Fitting a minibinder to Immunity protein 26

An exposed strand edge poses a particular chemical problem: its backbone offers hydrogen bonds, but water already satisfies them, so a binder must replace that water while also suiting the side chains nearby. On Immunity protein 26 from Flavobacterium, those include aromatic rings, acids and lysines. Every structure and binding outcome here comes from computed models of the interface, and none is measured.

The target sequence is: MAKKIKRGDIFKVIENGEVRYFQYFYTDPNYLGGDLIWIFNLNKETQDFNEILNSGYSFYFYTKIVAGIKMKKWEFLTNIEIEEKMNFYPSFRWRDIETGLWYKLQYDKKLLLGMTLNDEELKIPVVSFQFPVGAIEFIVEGADFFTKYTVESDTKYFEINKRF

The 67-residue starting minibinder is: MREIEVEIVGNKLAVVTESRDPNKVSVHFYGDLELIKEVSKFLSKLDDDLTAKQVRKAIRKFIKKLS

Backbone model:
């Protein structure tokens, strides 16, 4: 419980009768300072860890795992080595407020996307940090909800606060 | 009711906090990556049991120090 989190740690989330699982990958050394998690597709209780793994990953974001343990939002389940195919840094979308240009951030690399984003680029998670109480909803509702929520947030932000 | 609050540091950084209810918070960043790094590190060191309102207040205080 009070031990340091370790790469490959899998956690179980139960919220409103919904069951989800996520795996810890790393804590961001560069910009976000959060714990990167990948959420699995499996949405039911199981005692078979292979069922979790075989469901595959759905989406990812940064949160604060230890805080969620303390708040009893999720519990440690097991540790399973992450497959080599997942040994990469996922991308986040970021907008330069001075130029309005969107970029794709991957670790320390920045790739220009342009002034507007297509449907696939909008699915790239926005640079964000999710506290456990908010993260729970995204974990339970899933990738489409997370994407719609953050896209709506971007849209509303630029409608209200264009003073740069 | 969804609340959105924006804290701005000149033309270089916007920190957006969103709350769908008082116990939830999402934080988004736009602008200079080095300033984002500073704010994000600050956030990662906050107390584990803060409410969304308390997080927003802490961000406002920290942003004023950056300005």
């Amino acid at each position: 419980m009070a031990k340091k989190i370790k790469r490959g740690d899998i956690f179980k989330v139960i919220e409103n009768g919904e069951v989800r699982y996520f795996q810890y990958f790393y804590t961001d050394p560069n910009y976000l300072g959060g714990d990167l998690i990948w959420i699995f597709n499996l949405n039911k209780e199981t005692q078979d860890f292979n069922e979790i793994l075989n469901s595959g990953y759905s989406f990812y974001f940064y949160t604060k795992i230890v805080a969620g343990i303390k708040m009893k939002k999720w519990e440690f389940l097991t540790n399973i080595e992450i497959e080599e195919k997942m040994n990469f840094y996922p991308s986040f979308r970021w907008r330069d407020i001075e130029t309005g240009l969107w970029y794709k951030l991957q670790y320390d690399k920045k790739l220009l996307l342009g002034m507007t984003l297509n449907d696939e680029e909008l699915k790239i998670p926005v640079v964000s940090f999710q506290f456990p109480v908010g993260a729970i909803e995204f974990i339970v509702e899933g990738a489409d909800f997370f994407t719609k929520y953050t896209v709506e947030s971007d849209t509303k932000y630029f409608e209200i606060n264009k003073r740069f | 009711m969804r609340e959105i609050e924006v804290e701005i540091v000149g033309n270089k950084l916007a920190v957006v906090t969103e709350s769908r209810d008082p116990n939830k918070v999402s934080v988004h960043f736009y602008g200079d990556l080095e300033l984002i790094k500073e704010v994000s590190k600050f956030l990662s060191k906050l107390d584990d049991d803060l409410t969304a309102k308390q997080v927003r207040k802490a961000i406002r205080k920290f942003i004023k120090k950056l300005s």

The binder's third strand pairs with target V127 and F129. Its first two strands face the target helix bearing Y149 and Y157, while its first helix runs past target L32 toward F131. Each mutant is made from, and compared with, the baseline, meaning the best design so far. Substitutions are always in the binder, and target residues are labelled as such.

H28→L + G31→K is predicted to impair binding. Leucine keeps histidine's contacts with target V126 and S128 but loses target T150. Just past the third strand, lysine gains a salt bridge to target E98, while glycine's backbone hydrogen bonds to target W94 and R95 disappear. The new charge pair apparently cannot cover the losses.

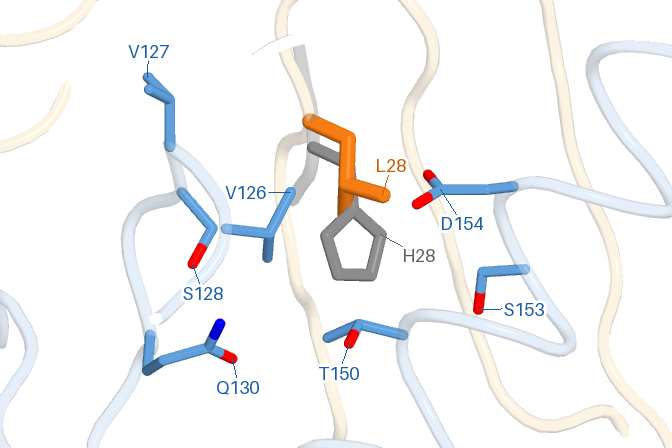
H28→L beside target V126, S128 and T150, with the old side chain gray, the new one orange and target residues blue. The close-ups each come from a single predicted structure, whose polar contacts are dashed; a bond that most other predictions lack is treated as absent in the text.

K24→Q + K37→Q + S44→T leaves predicted binding about the same. Q24 replaces a salt bridge to target E137 with a hydrogen bond, Q37 stays against target N30 and Y31, and T44 still touches target F129. These polar exchanges largely preserve the old partners, and the baseline stays.

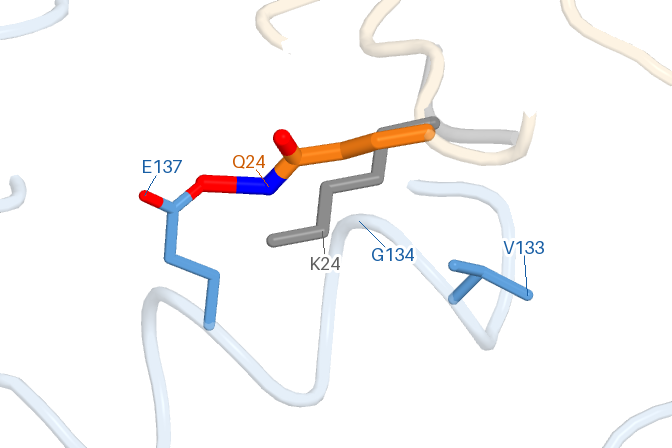
K24→Q with target V133, G134 and E137.

With R20→K + L43→H, the binder is predicted to bind far more weakly. In the baseline, loop residue R20 pairs with target E137 and lies against target F138 and Y149, while helix residue L43 meets target F131. The mutant cannot be placed reliably. Losing arginine's flat charged group or leucine's greasy surface could each contribute.

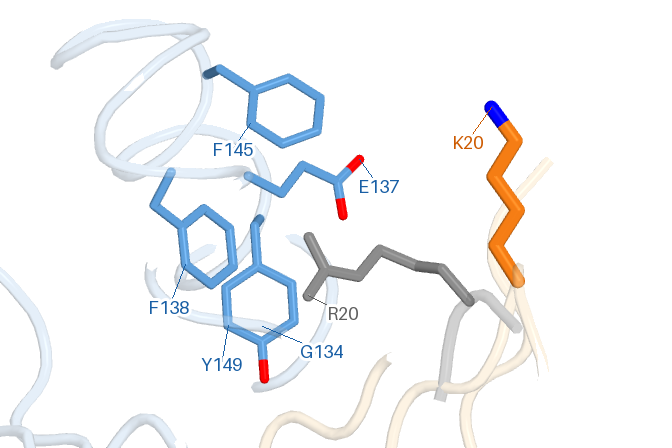
R20→K near target E137, F138 and Y149.

V16→Q + F29→N is predicted to impair binding severely. V16, on the second strand, rests on target Y157, and F29, on the third, covers target L32, V127 and S128. No dependable complex emerges, plausibly because amides are costly to bury where hydrocarbon used to sit.

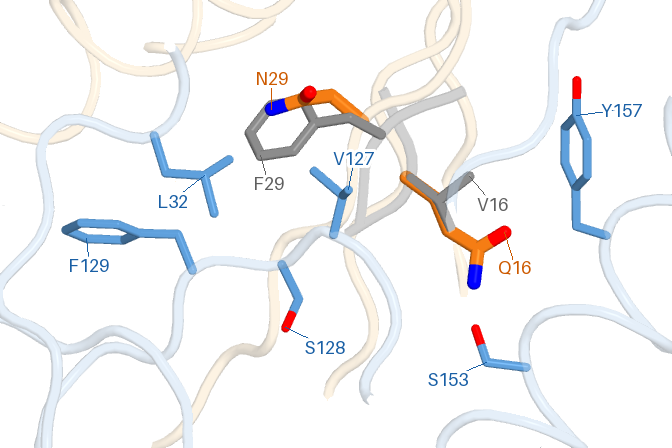
V16→Q + F29→N laid onto the earlier design's pose, with target L32, V127 and Y157.

I36→V makes essentially no difference to predicted binding. In the first helix, isoleucine only grazes target Y31, L32, W94 and V127, and valine grazes all but the tryptophan. The missing carbon seems to matter little, and the substitution is not kept.

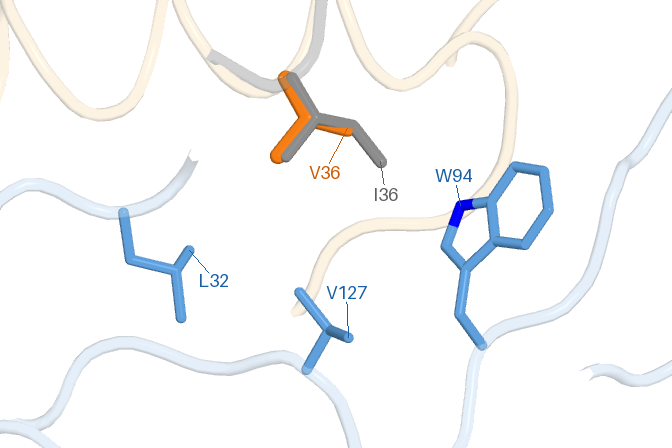
I36→V near target L32, W94 and V127.

The I8→M + Y30→D mutant is predicted to bind more weakly. Y30, ending the third strand, nestles among target I97, W102, Y157 and F158 and hydrogen-bonds to target D154. Aspartate finds the backbone of target R95, but gives up much of that packing and brings a like charge close to target D154. M8 makes only glancing contact, so position 30 is the likelier cause.

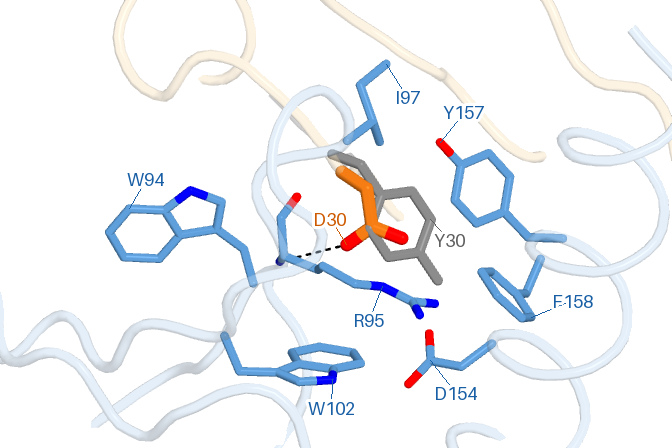
Y30→D among target R95, W102, D154 and Y157.

L46→Y is predicted to impair binding. This loop leucine leans on target F131 while its backbone hydrogen-bonds to target K64. Tyrosine loses both interactions and merely brushes the lysine, suggesting that its long, rigid ring does not fit the leucine's space.

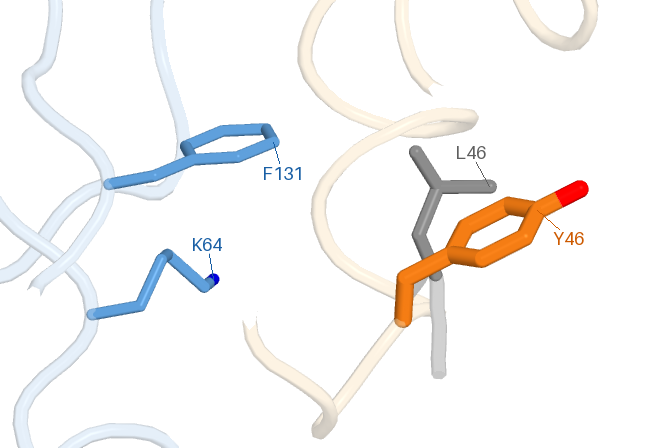
L46→Y with target K64 and F131.

For K12→R + V27→M + Y30→E, the prediction is much weaker binding. K12 is peripheral, but V27 pairs its backbone with target F129, and Y30 sits against target D154. The models settle on no trustworthy arrangement. An acid at position 30 is again a suspect, though its effect is not isolated.

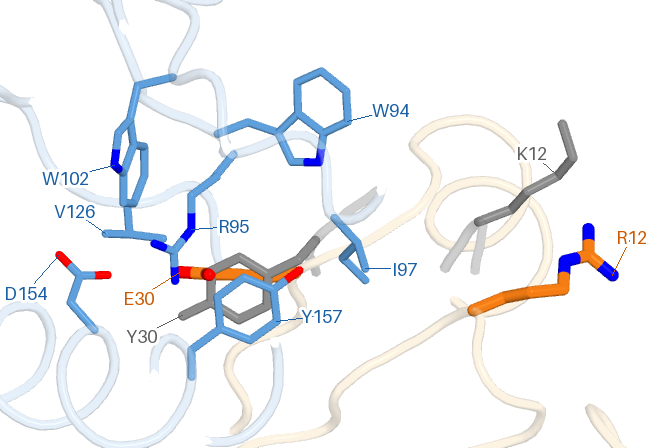
Y30→E + K12→R with target I97, W102, D154 and Y157.

L43→E is predicted to impair binding sharply. The leucine contacts target F131, and with glutamate there the binder has no convincing placement. Because this substitution stands alone, it points directly at position 43, where burying a charge against a phenyl ring is probably expensive.

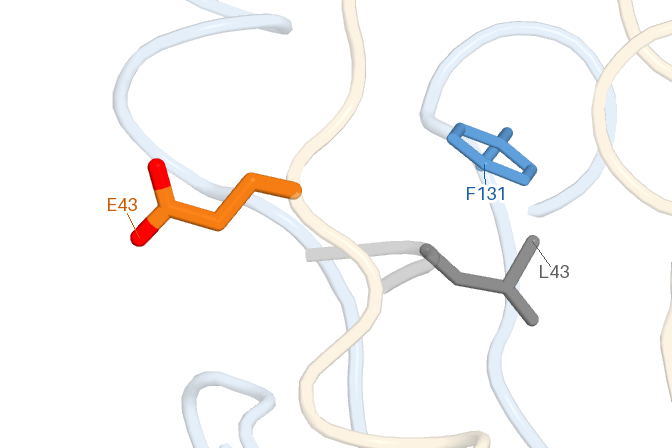
L43→E laid onto the earlier design's pose, beside target F131.

A binder carrying G31→A + V55→T is predicted to bind far more weakly. G31 makes backbone bonds to target W94 and R95, and V55, in the second helix, touches target F131. The new contacts are too uncertain to read. Alanine may restrict a turn that needs glycine's freedom, or threonine's hydroxyl may disturb a nonpolar patch.

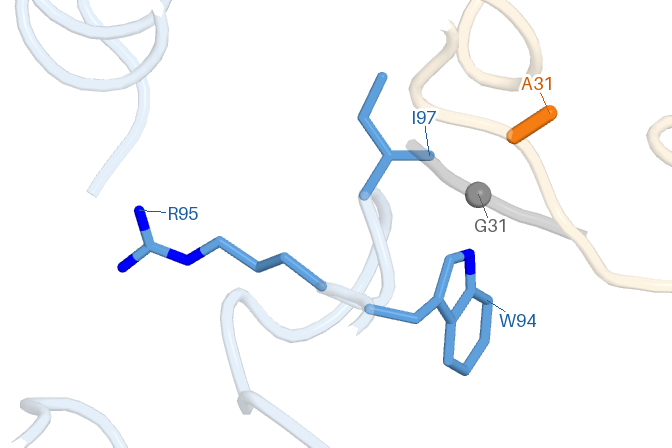
G31→A beside target W94, R95 and I97.

S40→T is predicted to improve binding. In the first helix, serine hydrogen-bonds to the backbone of target Y31 and L32. Threonine keeps the latter bond and reaches target F129, which binder F29 and L43 now also touch. Its extra methyl group may help consolidate this hydrophobic cluster. This mutant becomes the baseline.

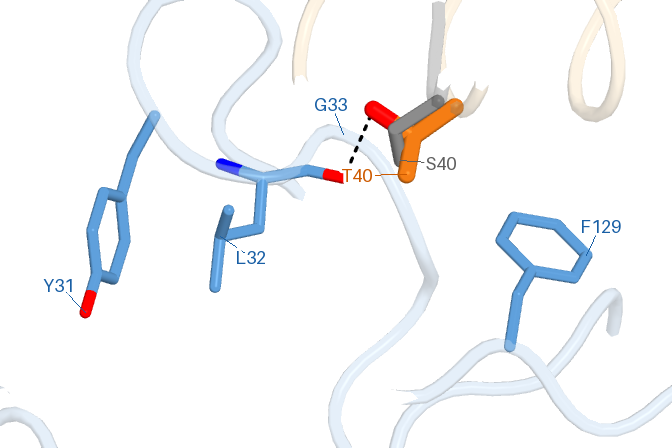
S40→T with target Y31, L32, G33 and F129.

L43→F + L46→E is predicted to impair binding greatly. L43 now spans target F129 and F131, whereas phenylalanine touches only the latter. Glutamate at 46 loses both the packing on target F131 and the backbone bond to target K64. Leucine's shape, as well as its greasiness, may matter in this corner.

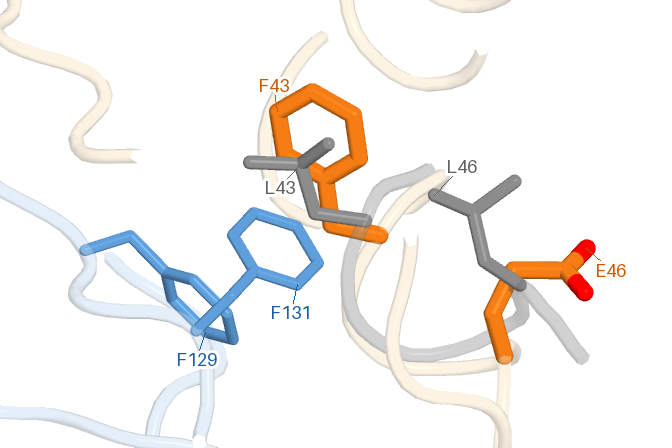
L43→F + L46→E beside target F129 and F131.

Much weaker binding is also predicted for F29→T + L43→V. Valine still reaches target F129 and F131, but threonine loses phenylalanine's packing along target V127 to F129 and its backbone bond to target V127. The contacts implicate position 29 and suggest that a side chain can help hold backbone pairing in place.

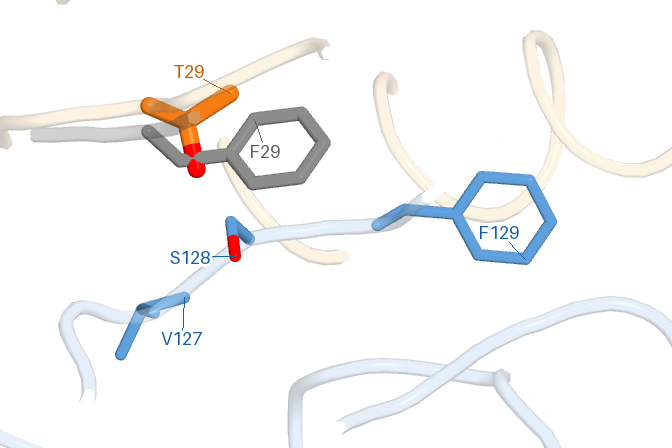
F29→T along target V127, S128 and F129.

The V16→S + L50→F mutant is predicted to bind far more weakly. Serine trades valine's packing on target Y157 for a hydrogen bond to target S153, perhaps a poor exchange. Loop position 50 has no lasting target contact either way, so any effect there would presumably be indirect.

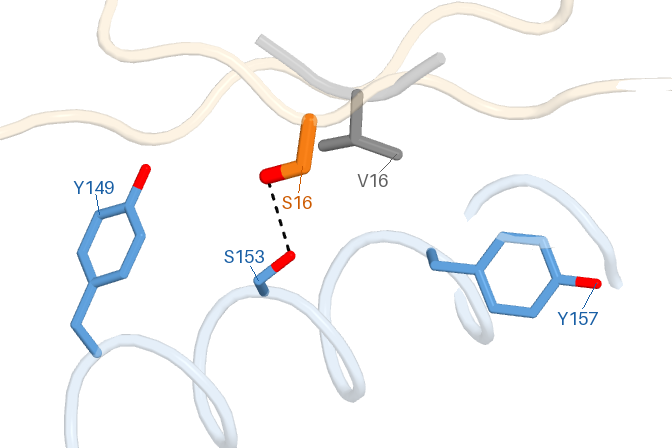
V16→S near target Y149, S153 and Y157.

R20→K + K24→H + L50→A is predicted to impair binding severely. K20 keeps the salt bridge to target E137 but loses arginine's contacts with target F138 and Y149. H24 touches the same glutamate without a salt bridge, and A50 remains off the interface. Charge alone may not replace arginine, although R20→K is never tested by itself.

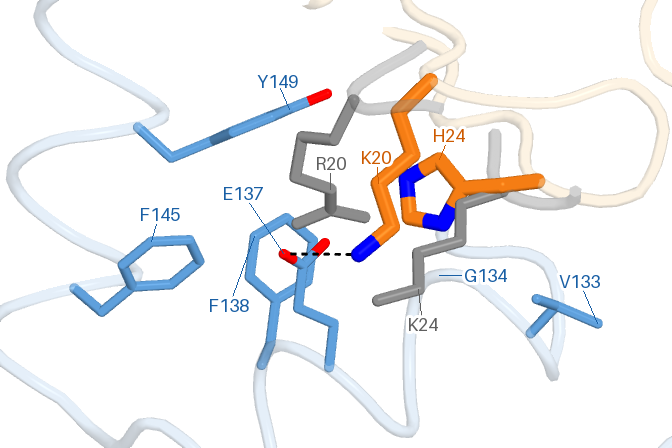
R20→K + K24→H with target V133, E137, F138 and Y149.

With E18→N + S44→M, the binder is predicted to bind more tightly. S44 makes hydrogen bonds to target G33 and K64 in the baseline, whereas methionine lies across target G34, K64 and F129. N18 largely lets go of target Y149, which glutamate had bonded to, so the flexible nonpolar chain at 44 looks the likelier benefit, though the two are not separated. Both join the baseline.

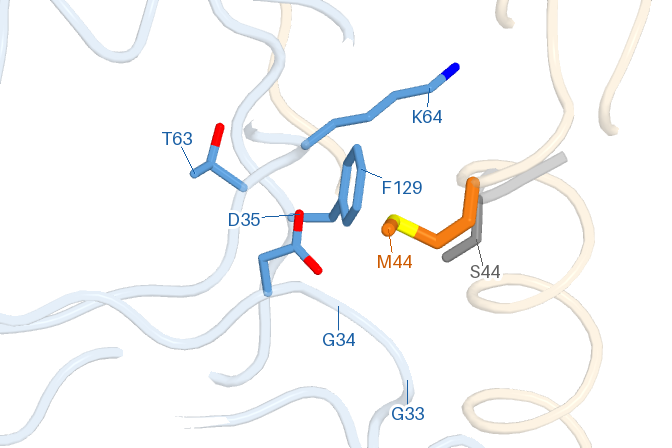
S44→M among target G33, G34, K64 and F129.

S26→T + V27→D + D47→Y is predicted to weaken binding drastically. On the pairing strand, S26 hydrogen-bonds to target Q130, and V27 bonds to target F129 while touching target F131. D47 has no regular partner. The mutant yields no reliable complex, and a carboxylate beside the target's phenylalanines is a plausible reason.

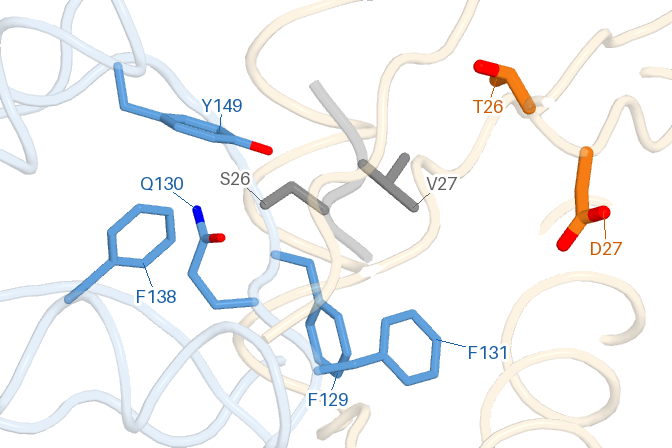
S26→T + V27→D laid onto the earlier design's pose, with target F129, Q130 and F131.

N23→Y + V25→I + E38→K is predicted to improve binding. In the loop before the third strand, tyrosine settles against target V133, which asparagine only skimmed. Isoleucine stays on target F131, though without valine's backbone bond, and position 38 remains away from the target. Elsewhere, N18 gains hydrogen bonds to target Y149 and S153. Added nonpolar surface may help, but the credit belongs to the set, and all three are carried forward.

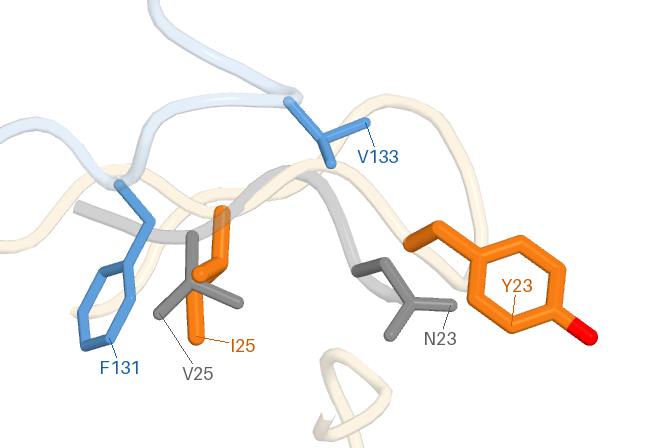
N23→Y + V25→I beside target F131 and V133.

The H28→P mutant is predicted to bind much more weakly. Histidine touches target V126, S128, T150 and S153, while proline retains only target S128, and N18 loses its hold on target Y149. Proline lacks a backbone NH and constrains the chain, so it probably distorts the pairing strand.

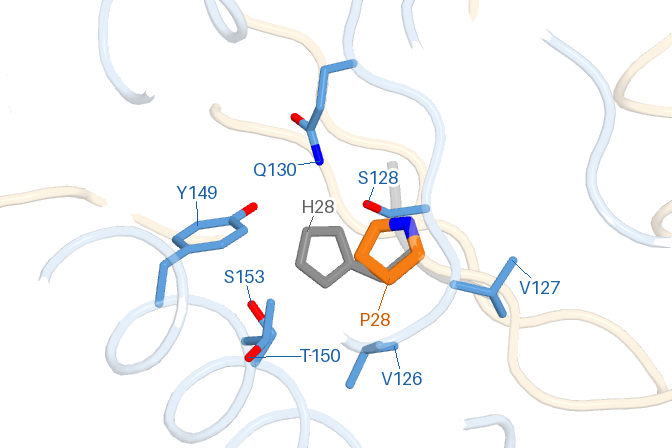
H28→P with target V126, S128, T150 and S153.

The best design overall combines E18→N + N23→Y + V25→I + E38→K + S40→T + S44→M and is predicted to bind far more tightly than the start.

Its sequence is: MREIEVEIVGNKLAVVTNSRDPYKISVHFYGDLELIKKVTKFLMKLDDDLTAKQVRKAIRKFIKKLS

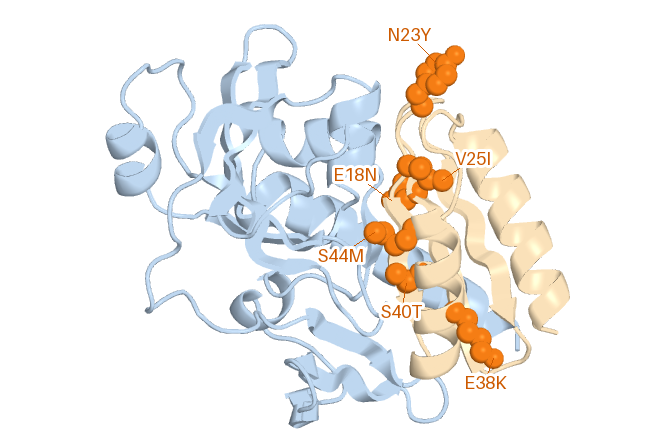
The whole final complex, with the target pale blue, the binder pale orange and side chains that differ from the start as orange spheres.

The predictions favor a binder that pairs a strand with the target and surrounds that pairing with well-fitted nonpolar side chains. V27 and F29 supply backbone bonds to target F129 and V127, and G31 extends them to target W94 and R95. Along this stretch, the preferred side chains are histidine at 28 and aromatic rings at 29 and 30. Around target F129 and F131, the models favor leucine at 43 and 46, supported by I25, M44 and V55, with threonine rather than serine nearby at 40.

On the other flank, the favored design keeps valine at 16 against target Y157, arginine at 20 between target E137 and Y149, and tyrosine at 23 on target V133, although these preferences rest on combined substitutions. Conservative changes at 24, 36 and 37 appear tolerable. The predictions argue against acids near target F131 or D154, polar replacements for packed hydrophobic residues, rings in place of the interface leucines, and proline in the pairing strand.